Minibinder design against a deazaflavin-dependent nitroreductase

The target is a deazaflavin-dependent nitroreductase family protein from Mycobacteriaceae.

Target sequence: MPDESPSAEYRWAPPDLDELKKSAVGDAPSSTAINDDTIQQFRANNGAIVQGLFAGMRGLLLHTVGAKSGAPRVTPLYRFDFEERWHVVGADGGSPKAPAWVHNLRAVTQACVEVGSNTGTGTTIHEVRVRELSEPERRRVWNALRQEIPHVDRFQANTKRVIPIFELSRA

The site spans the target's N-terminal loop and helices, a central loop and neighboring strands, and a patch near the C terminus. The binder has 81 residues, forming an acidic tail and four helices.

Starting binder: DDDDDDDDDDDDILSQFLPMFENADELEEKLSENLEEAKNPEEYKKLEKLFLGGLQFLIKKGADEKIIDEFLDAIKDVARR

Computed backbone of the complex, before any changes:
Amino acid sequence: MPDESPSAEYRWAPPDLDELKKSAVGDAPSSTAINDDTIQQFRANNGAIVQGLFAGMRGLLLHTVGAKSGAPRVTPLYRFDFEERWHVVGADGGSPKAPAWVHNLRAVTQACVEVGSNTGTGTTIHEVRVRELSEPERRRVWNALRQEIPHVDRFQANTKRVIPIFELSRA
Amino acid sequence: DDDDDDDDDDDDILSQFLPMFENADELEEKLSENLEEAKNPEEYKKLEKLFLGGLQFLIKKGADEKIIDEFLDAIKDVARR
């Protein structure tokens, strides 16, 4: 008790789990707001996310066109690098519904991705070939992914859909 | 069948979150590094909002309560410092 944040002018007061759950129903930030903040950090920091829960995430920005709307979309995603190829994983935390970007990638054979610049200034856009992995390939890459992120198996266990992996390769 | 194209704004914060931490100790280390870089109370308040906002979002997306509780415990451990 004696050292309870006298050296810090502002002290965090996180809620308990029940309070957090209640606030998430009504006042949680939208996924758009979270994605926009992530994109801003990514672009400002040469492909790095530097603050918040997602700090340190190795990522890319996926550029797609909505298959229904035709509208351009930019989605920040985790990037799994395996055998010199980029991969993105359609887990969405094990949600029973596939993320919208999965449907959009299934509609194309090419897309653009934005990654940190090799010159150290900003980001660079690359055109990539898009390939959804076959089940044997998906399992092989998943086994490697599990070594980096052991809890990915929990995401797959949470859903009946097979979580897809897409390989992204430069032309 | 493809009425579910990418027009949903719910895309993929968990995909972003998926890779970063094997356990709460790594989250605690990242939190501590961000706190060391914060220079004033406004930056500390921003960091709290970013971390708790991320957890609220994960709950909205249906993340496992055990995962949420582990991360919330890590945030509470940092807050006690």

All structures and binding effects described here are computed, not measured. Numbered positions belong to the binder, and names such as W12 belong to the target unless marked otherwise.

Round 1 substitutes D to E at position 11, L to M at 52 and R to E at 80. The aspartate, in helix 1, hydrogen-bonds to the backbone of A100 and W101, the leucine rests on P14 and P15, and the arginine grazes R11. The predicted consequence for complex formation is essentially no difference, so the starting design remains the running best. The glutamate at 11 only brushes S31, the methionine meets W12 and P15, and the backbone at 80 bonds to R11. The lost bonds may be dispensable, or offset by the new contacts.

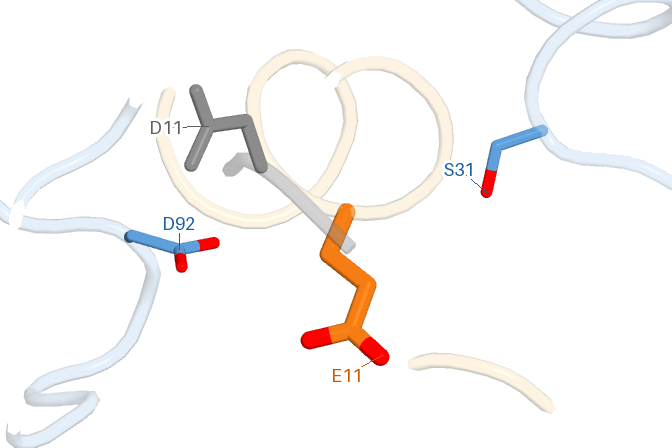
D to E at position 11 with target S31 and D92; in all close-ups the old side chain is gray, the new one orange and the target blue. These views use one predicted model apiece and draw its polar contacts as dashes; the description keeps to bonds found in a majority of the models.

Round 2 tries Q to S at position 16, F to S at 51 and K to R at 61. The glutamine lies against L77, the phenylalanine contacts W12, G52 and L53, and the lysine forms a salt bridge with D92. Set against the running best, predicted affinity comes out behind. The variant has no reliable placement on the target. Both serines remove packing surface, and losing the aromatic ring is a plausible cause.

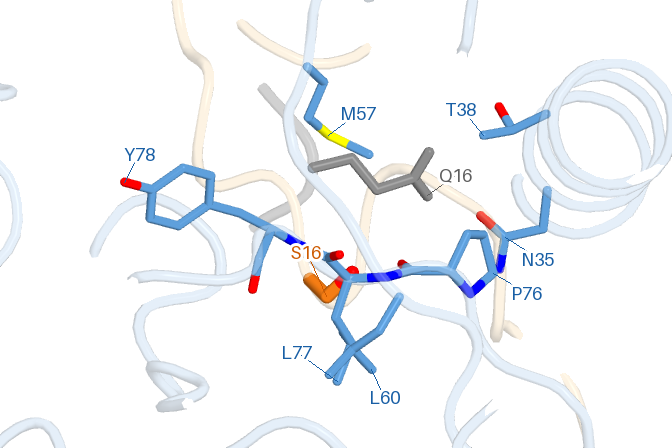
Q to S at position 16, with target M57, P76, L77 and Y78.

Round 3 brings D to F at position 9, L to F at 50 and I to L at 59. The tail aspartate skims S31 and R73. In helix 3, the leucine touches D37, Q51 and G52, and the isoleucine touches L20, K21 and A24. The set is predicted to be affinity-reducing. No dependable binding arrangement emerges, and one possibility is that a rigid ring crowds the target loop beside position 50.

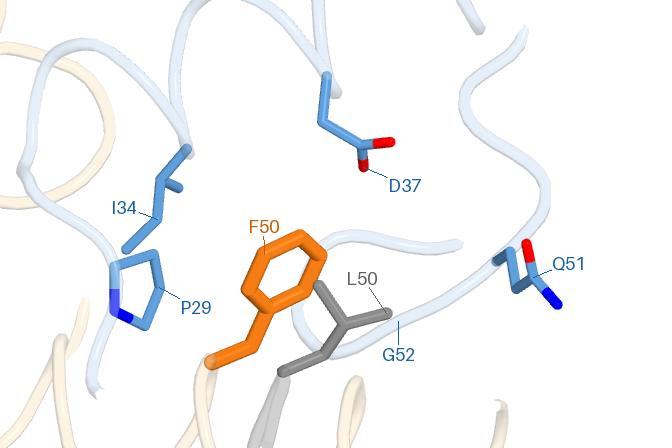
L to F at position 50, with target D37, Q51 and G52.

Round 4 alters the tail: D to E at position 5, D to Q at 6 and D to E at 7. The first aspartate contacts K68, and the others hardly reach A100. Predicted binding shows no appreciable change, and the running best stands. Position 5 loses its contact, the glutamine meets K97 and position 7 brushes K68. This probably flexible stretch seems to tolerate exchanges among polar residues.

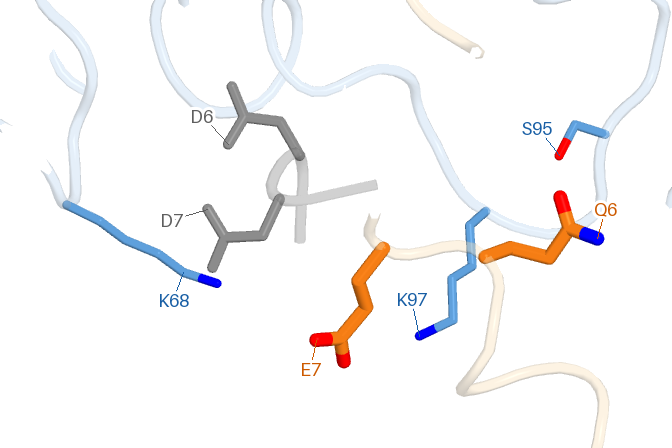
D to Q at position 6 and D to E at 7, with target K68, S95 and K97.

Round 5 substitutes D to L at position 8, P to I at 19 and Y to R at 44. The aspartate grazes A100, and the proline, in helix 1, grazes M57 and I149. The tyrosine leans on Y10 and bonds through its backbone to W12. The predicted consequence for complex formation is a large gain, and this becomes the running best. The binder shifts, and the isoleucine nestles against Y78, I149 and F155 while its backbone bonds to H151. The leucine and arginine make only glancing contacts. Position 19 is thus the likeliest contributor, filling a hydrophobic patch and regaining the backbone NH that proline lacks, though it is not tested alone.

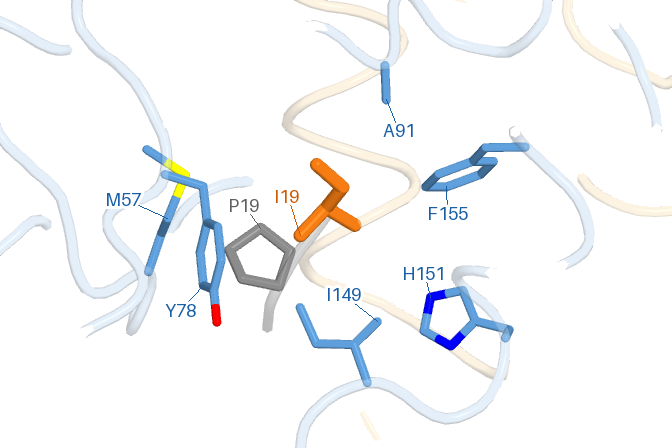
P to I at position 19, with target Y78, I149, H151 and F155.

Round 6 tries F to L at position 21, L to R at 27 and R to L at 44. The phenylalanine, just after helix 1, rests on L53, the leucine has no lasting contact, and the arginine skims Y10. Predicted affinity falls behind the running best. Position 21 lets go of the target, the new arginine bonds to the L53 backbone, and position 44 meets Y10. The ring's lost contact may outweigh these additions.

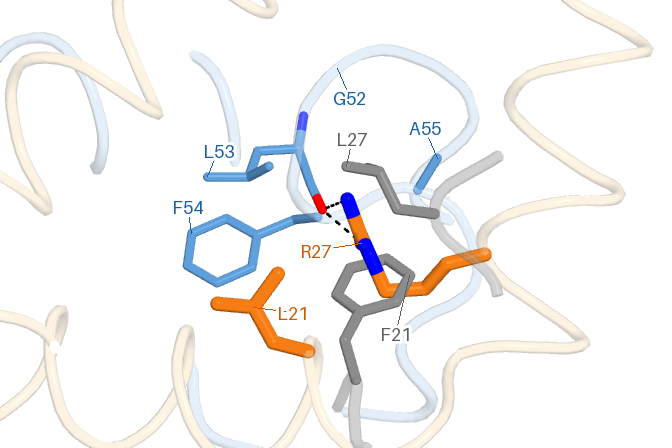
L to R at position 27 and F to L at 21, with target G52, L53, F54 and A55.

Round 7 brings L to I at position 18, L to F at 50 and K to Y at 60. Position 18 touches F155 and bonds through its backbone to H151, position 50 touches G52, and the lysine touches A28. These substitutions are predicted to be strongly affinity-reducing. No trustworthy complex is found. Phenylalanine at 50 again accompanies a loss, which suggests crowding, though branching close to the backbone at 18 could also matter.

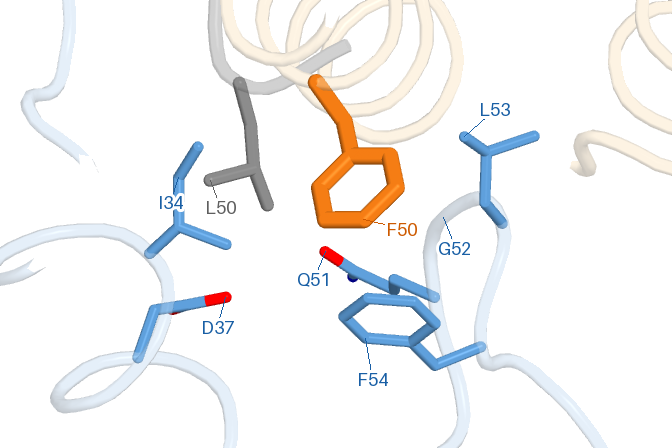
L to F at position 50, with target Q51, G52, L53 and F54.

Round 8 substitutes D to L at position 9, Q to L at 56 and F to L at 57. The aspartate brushes R73 and A100. In helix 3, the glutamine spans L20, A24, D27 and A28 and hydrogen-bonds to S23, while the phenylalanine covers P29, S31 and I34. The predicted change in binding is a decrease. Position 9 picks up T32 and N35, but 56 keeps only L20 and 57 only S31. Leucine can neither replace the amide's hydrogen bond nor match the ring's breadth, which probably explains the drop.

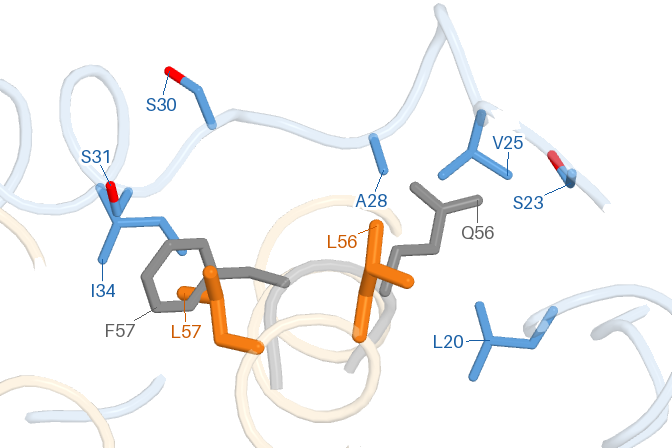
Q to L at position 56 and F to L at 57, with target L20, S23, S31 and I34.

Round 9 tries D to L at position 7, F to Q at 51 and L to F at 52. The aspartate hydrogen-bonds to T32, the phenylalanine lies on G52 and L53, and the leucine on W12 and P15. For complex formation, the prediction is a loss. The binder moves, position 7 meets A100, and the new ring adds P14, but the glutamine scarcely reaches L53. As in round 2, a polar residue at 51 seems a poor match for this largely nonpolar spot.

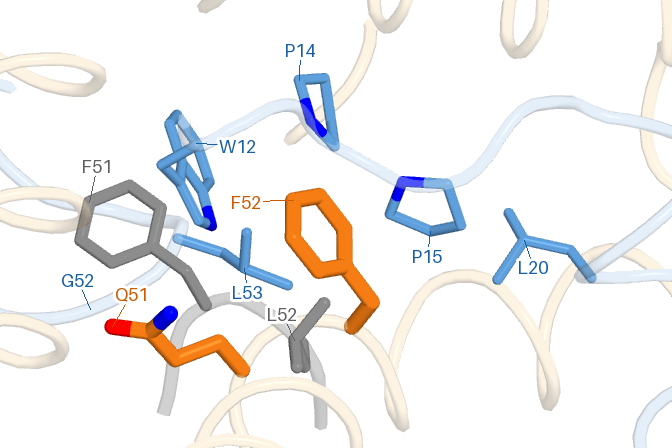
L to F at position 52 and F to Q at 51, with target W12, P14, P15 and L53.

Round 10 brings L to F at position 35, E to K at 48 and D to M at 69. The leucine touches W12, the glutamate touches W12 and hydrogen-bonds to Y10, and the aspartate touches L17. The variant's predicted affinity trails the running best. In a shifted pose, position 35 disengages, the lysine keeps only W12, and the methionine stays on L17. Lysine cannot accept a hydrogen bond from tyrosine as glutamate can, which may loosen the hold on the target's N-terminal loop.

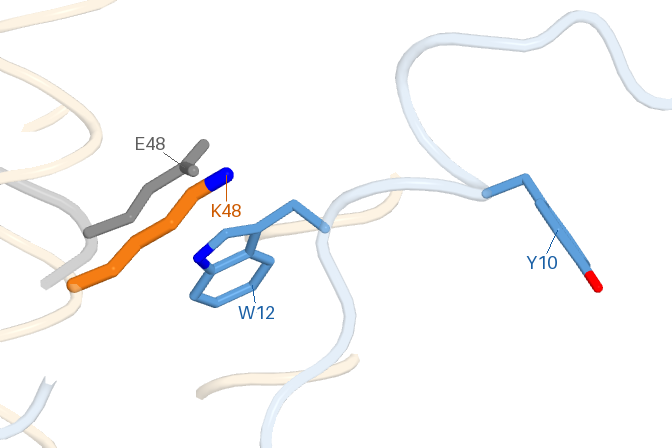
E to K at position 48, with target Y10 and W12.

Round 11 substitutes I to P at position 13, L to M at 50 and L to A at 55. The isoleucine sits against S31, I34 and F54, and the leucines against G52 and L20 respectively. The combination is predicted to be sharply affinity-reducing. Its position on the target is left uncertain. Proline may distort helix 1, and alanine is probably too short to reach L20.

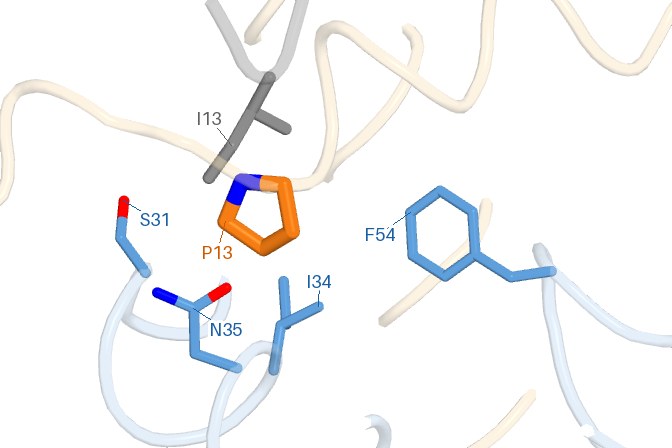
I to P at position 13, with target S31, I34 and F54.

Round 12 tries E to K at position 22, K to A at 45 and R to H at 81. The glutamate, in a loop, contacts H151, the lysine contacts Y10, and the terminal arginine has no stable partner. Binding is predicted to decrease. The binder repositions, the new lysine only skims E148 through H151, and neither 45 nor 81 holds a contact. Weaker packing on both H151 and Y10 is a possible reason.

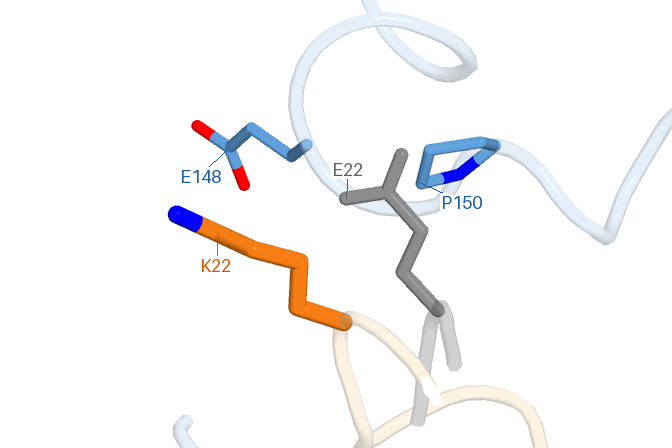
E to K at position 22, with target E148 and P150.

Round 13 alters helix 4: I to M at position 75, A to S at 79 and R to W at 80. The first two both touch W12 and P14, while the arginine makes no persistent contact. The expected effect on complex formation is a loss. The methionine keeps both partners, the serine keeps only W12, and the tryptophan grazes R11. A hydroxyl may suit this nonpolar surface poorly, but such small contact changes do not clearly explain the result.

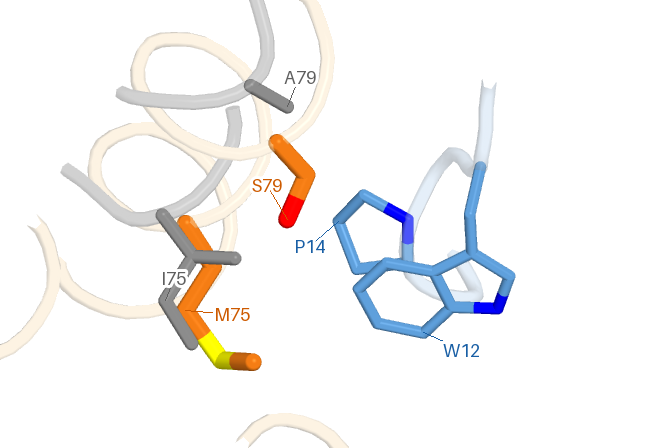
A to S at position 79 and I to M at 75, with target W12 and P14.

Round 14 brings D to R at position 11, D to N at 12 and E to P at 22. Position 11 now has no regular partner, 12 hydrogen-bonds to W101, and 22 touches H151. Predicted affinity comes out ahead, making this the running best. The pose shifts, and the arginine lies against T75 and R73 despite the latter's like charge. The asparagine contacts N35 and bonds to the S31 backbone, while the proline keeps H151 and adds a backbone bond to R154. The new bonds and a stiffer loop may each help.

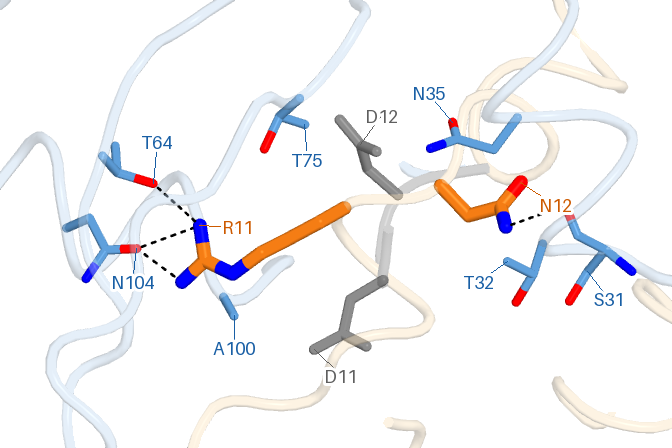
D to R at position 11 and D to N at 12, with target S31, N35 and T75.

Round 15 substitutes L to K at position 8, N to R at 12 and E to S at 65. The leucine brushes R73, the asparagine engages S31 and N35, and the glutamate, in helix 4, touches L17 and pairs with K21. The set is predicted to be affinity-reducing. With the binder displaced, the lysine approaches positively charged K97, the arginine bonds to N35 and the P76 backbone, and the serine makes only a hydrogen bond to K21. Repulsion and the lost salt bridge may outweigh the new bonds.

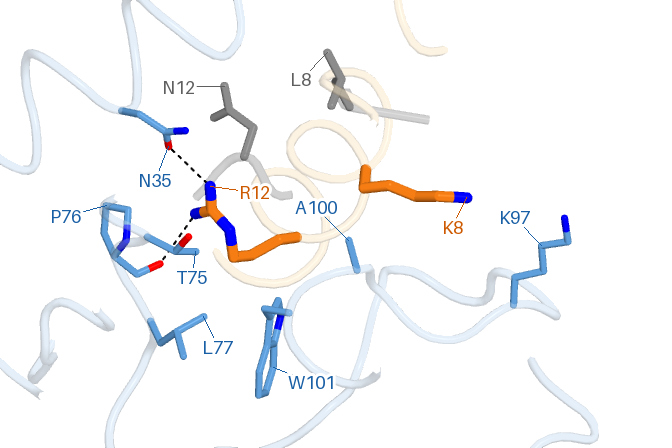
N to R at position 12 and L to K at 8, with target N35, P76 and K97.

Round 16 tries Q to M at position 16, L to Q at 18 and L to T at 50. The glutamine touches L77 and bonds to the Y78 backbone. The leucine at 18 touches G93 and F155, and the one at 50 touches I34, G52 and L53. The predicted change in binding is an increase, and the substitutions are kept. The binder resettles with the methionine against F54, M57 and P76. The new glutamine retains F155 and bonds to the backbones of G93, and through its own backbone to H151, while the threonine touches only L53. Nonpolar packing at 16 and a polar tip at 18 plausibly help, though their shares cannot be separated.

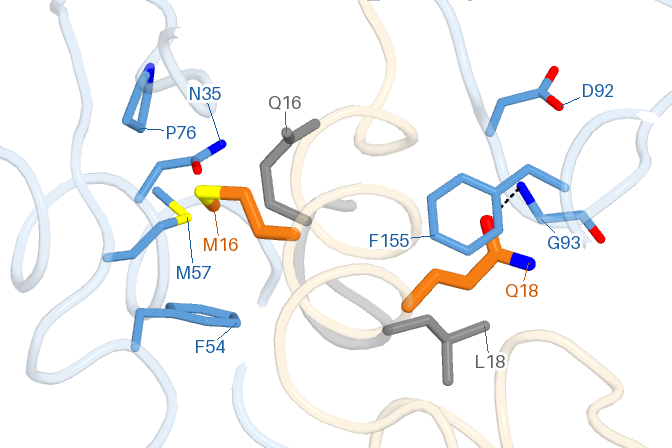
Q to M at position 16 and L to Q at 18, with target F54, M57, G93 and F155.

The best design overall is that of round 16, which also carries the substitutions of rounds 5 and 14. It is predicted to bind far better than the starting design, with a confidently modelled interface.

Final binder: DDDDDDDLDDRNILSMFQIMFPNADELEEKLSENLEEAKNPEERKKLEKTFLGGLQFLIKKGADEKIIDEFLDAIKDVARR

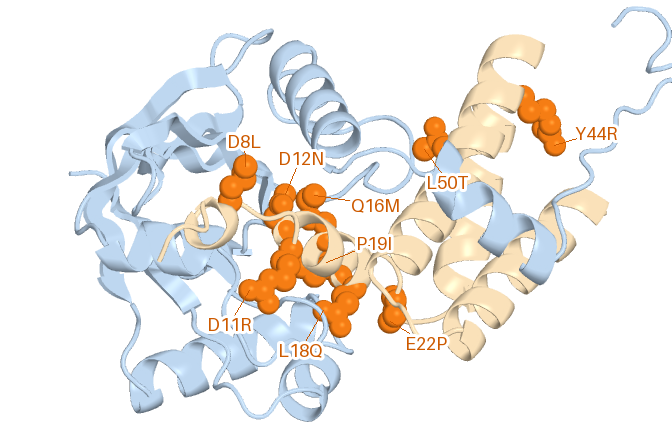
The final complex, with the target pale blue, the binder pale orange and side chains that differ from the start as orange spheres.

The predictions favor a helix 1 with hydrophobic side chains at 13, 16 and 19, covering target I34, F54, M57, Y78, I149 and F155. Polar partners surround them: arginine at 11, which pairs with D92 in the final pose, asparagine at 12 for N35, and glutamine at 18 for G93. The following loop does well with phenylalanine at 21 and proline at 22. In helix 3, the predictions favor aromatic rings at 51 and 57, leucine at 55 against L20, glutamine at 56 for S23, and glutamate at 48 for Y10. Helix 4 suits glutamate at 65 for K21, and nonpolar residues at 75 and 79 against W12 and P14.

They disfavor proline at 13 or 19, a ring at 50, polar residues at 51, and trimming the side chains that cover the target's N-terminal helices. Since every round combines substitutions, each preference for a single position remains an inference.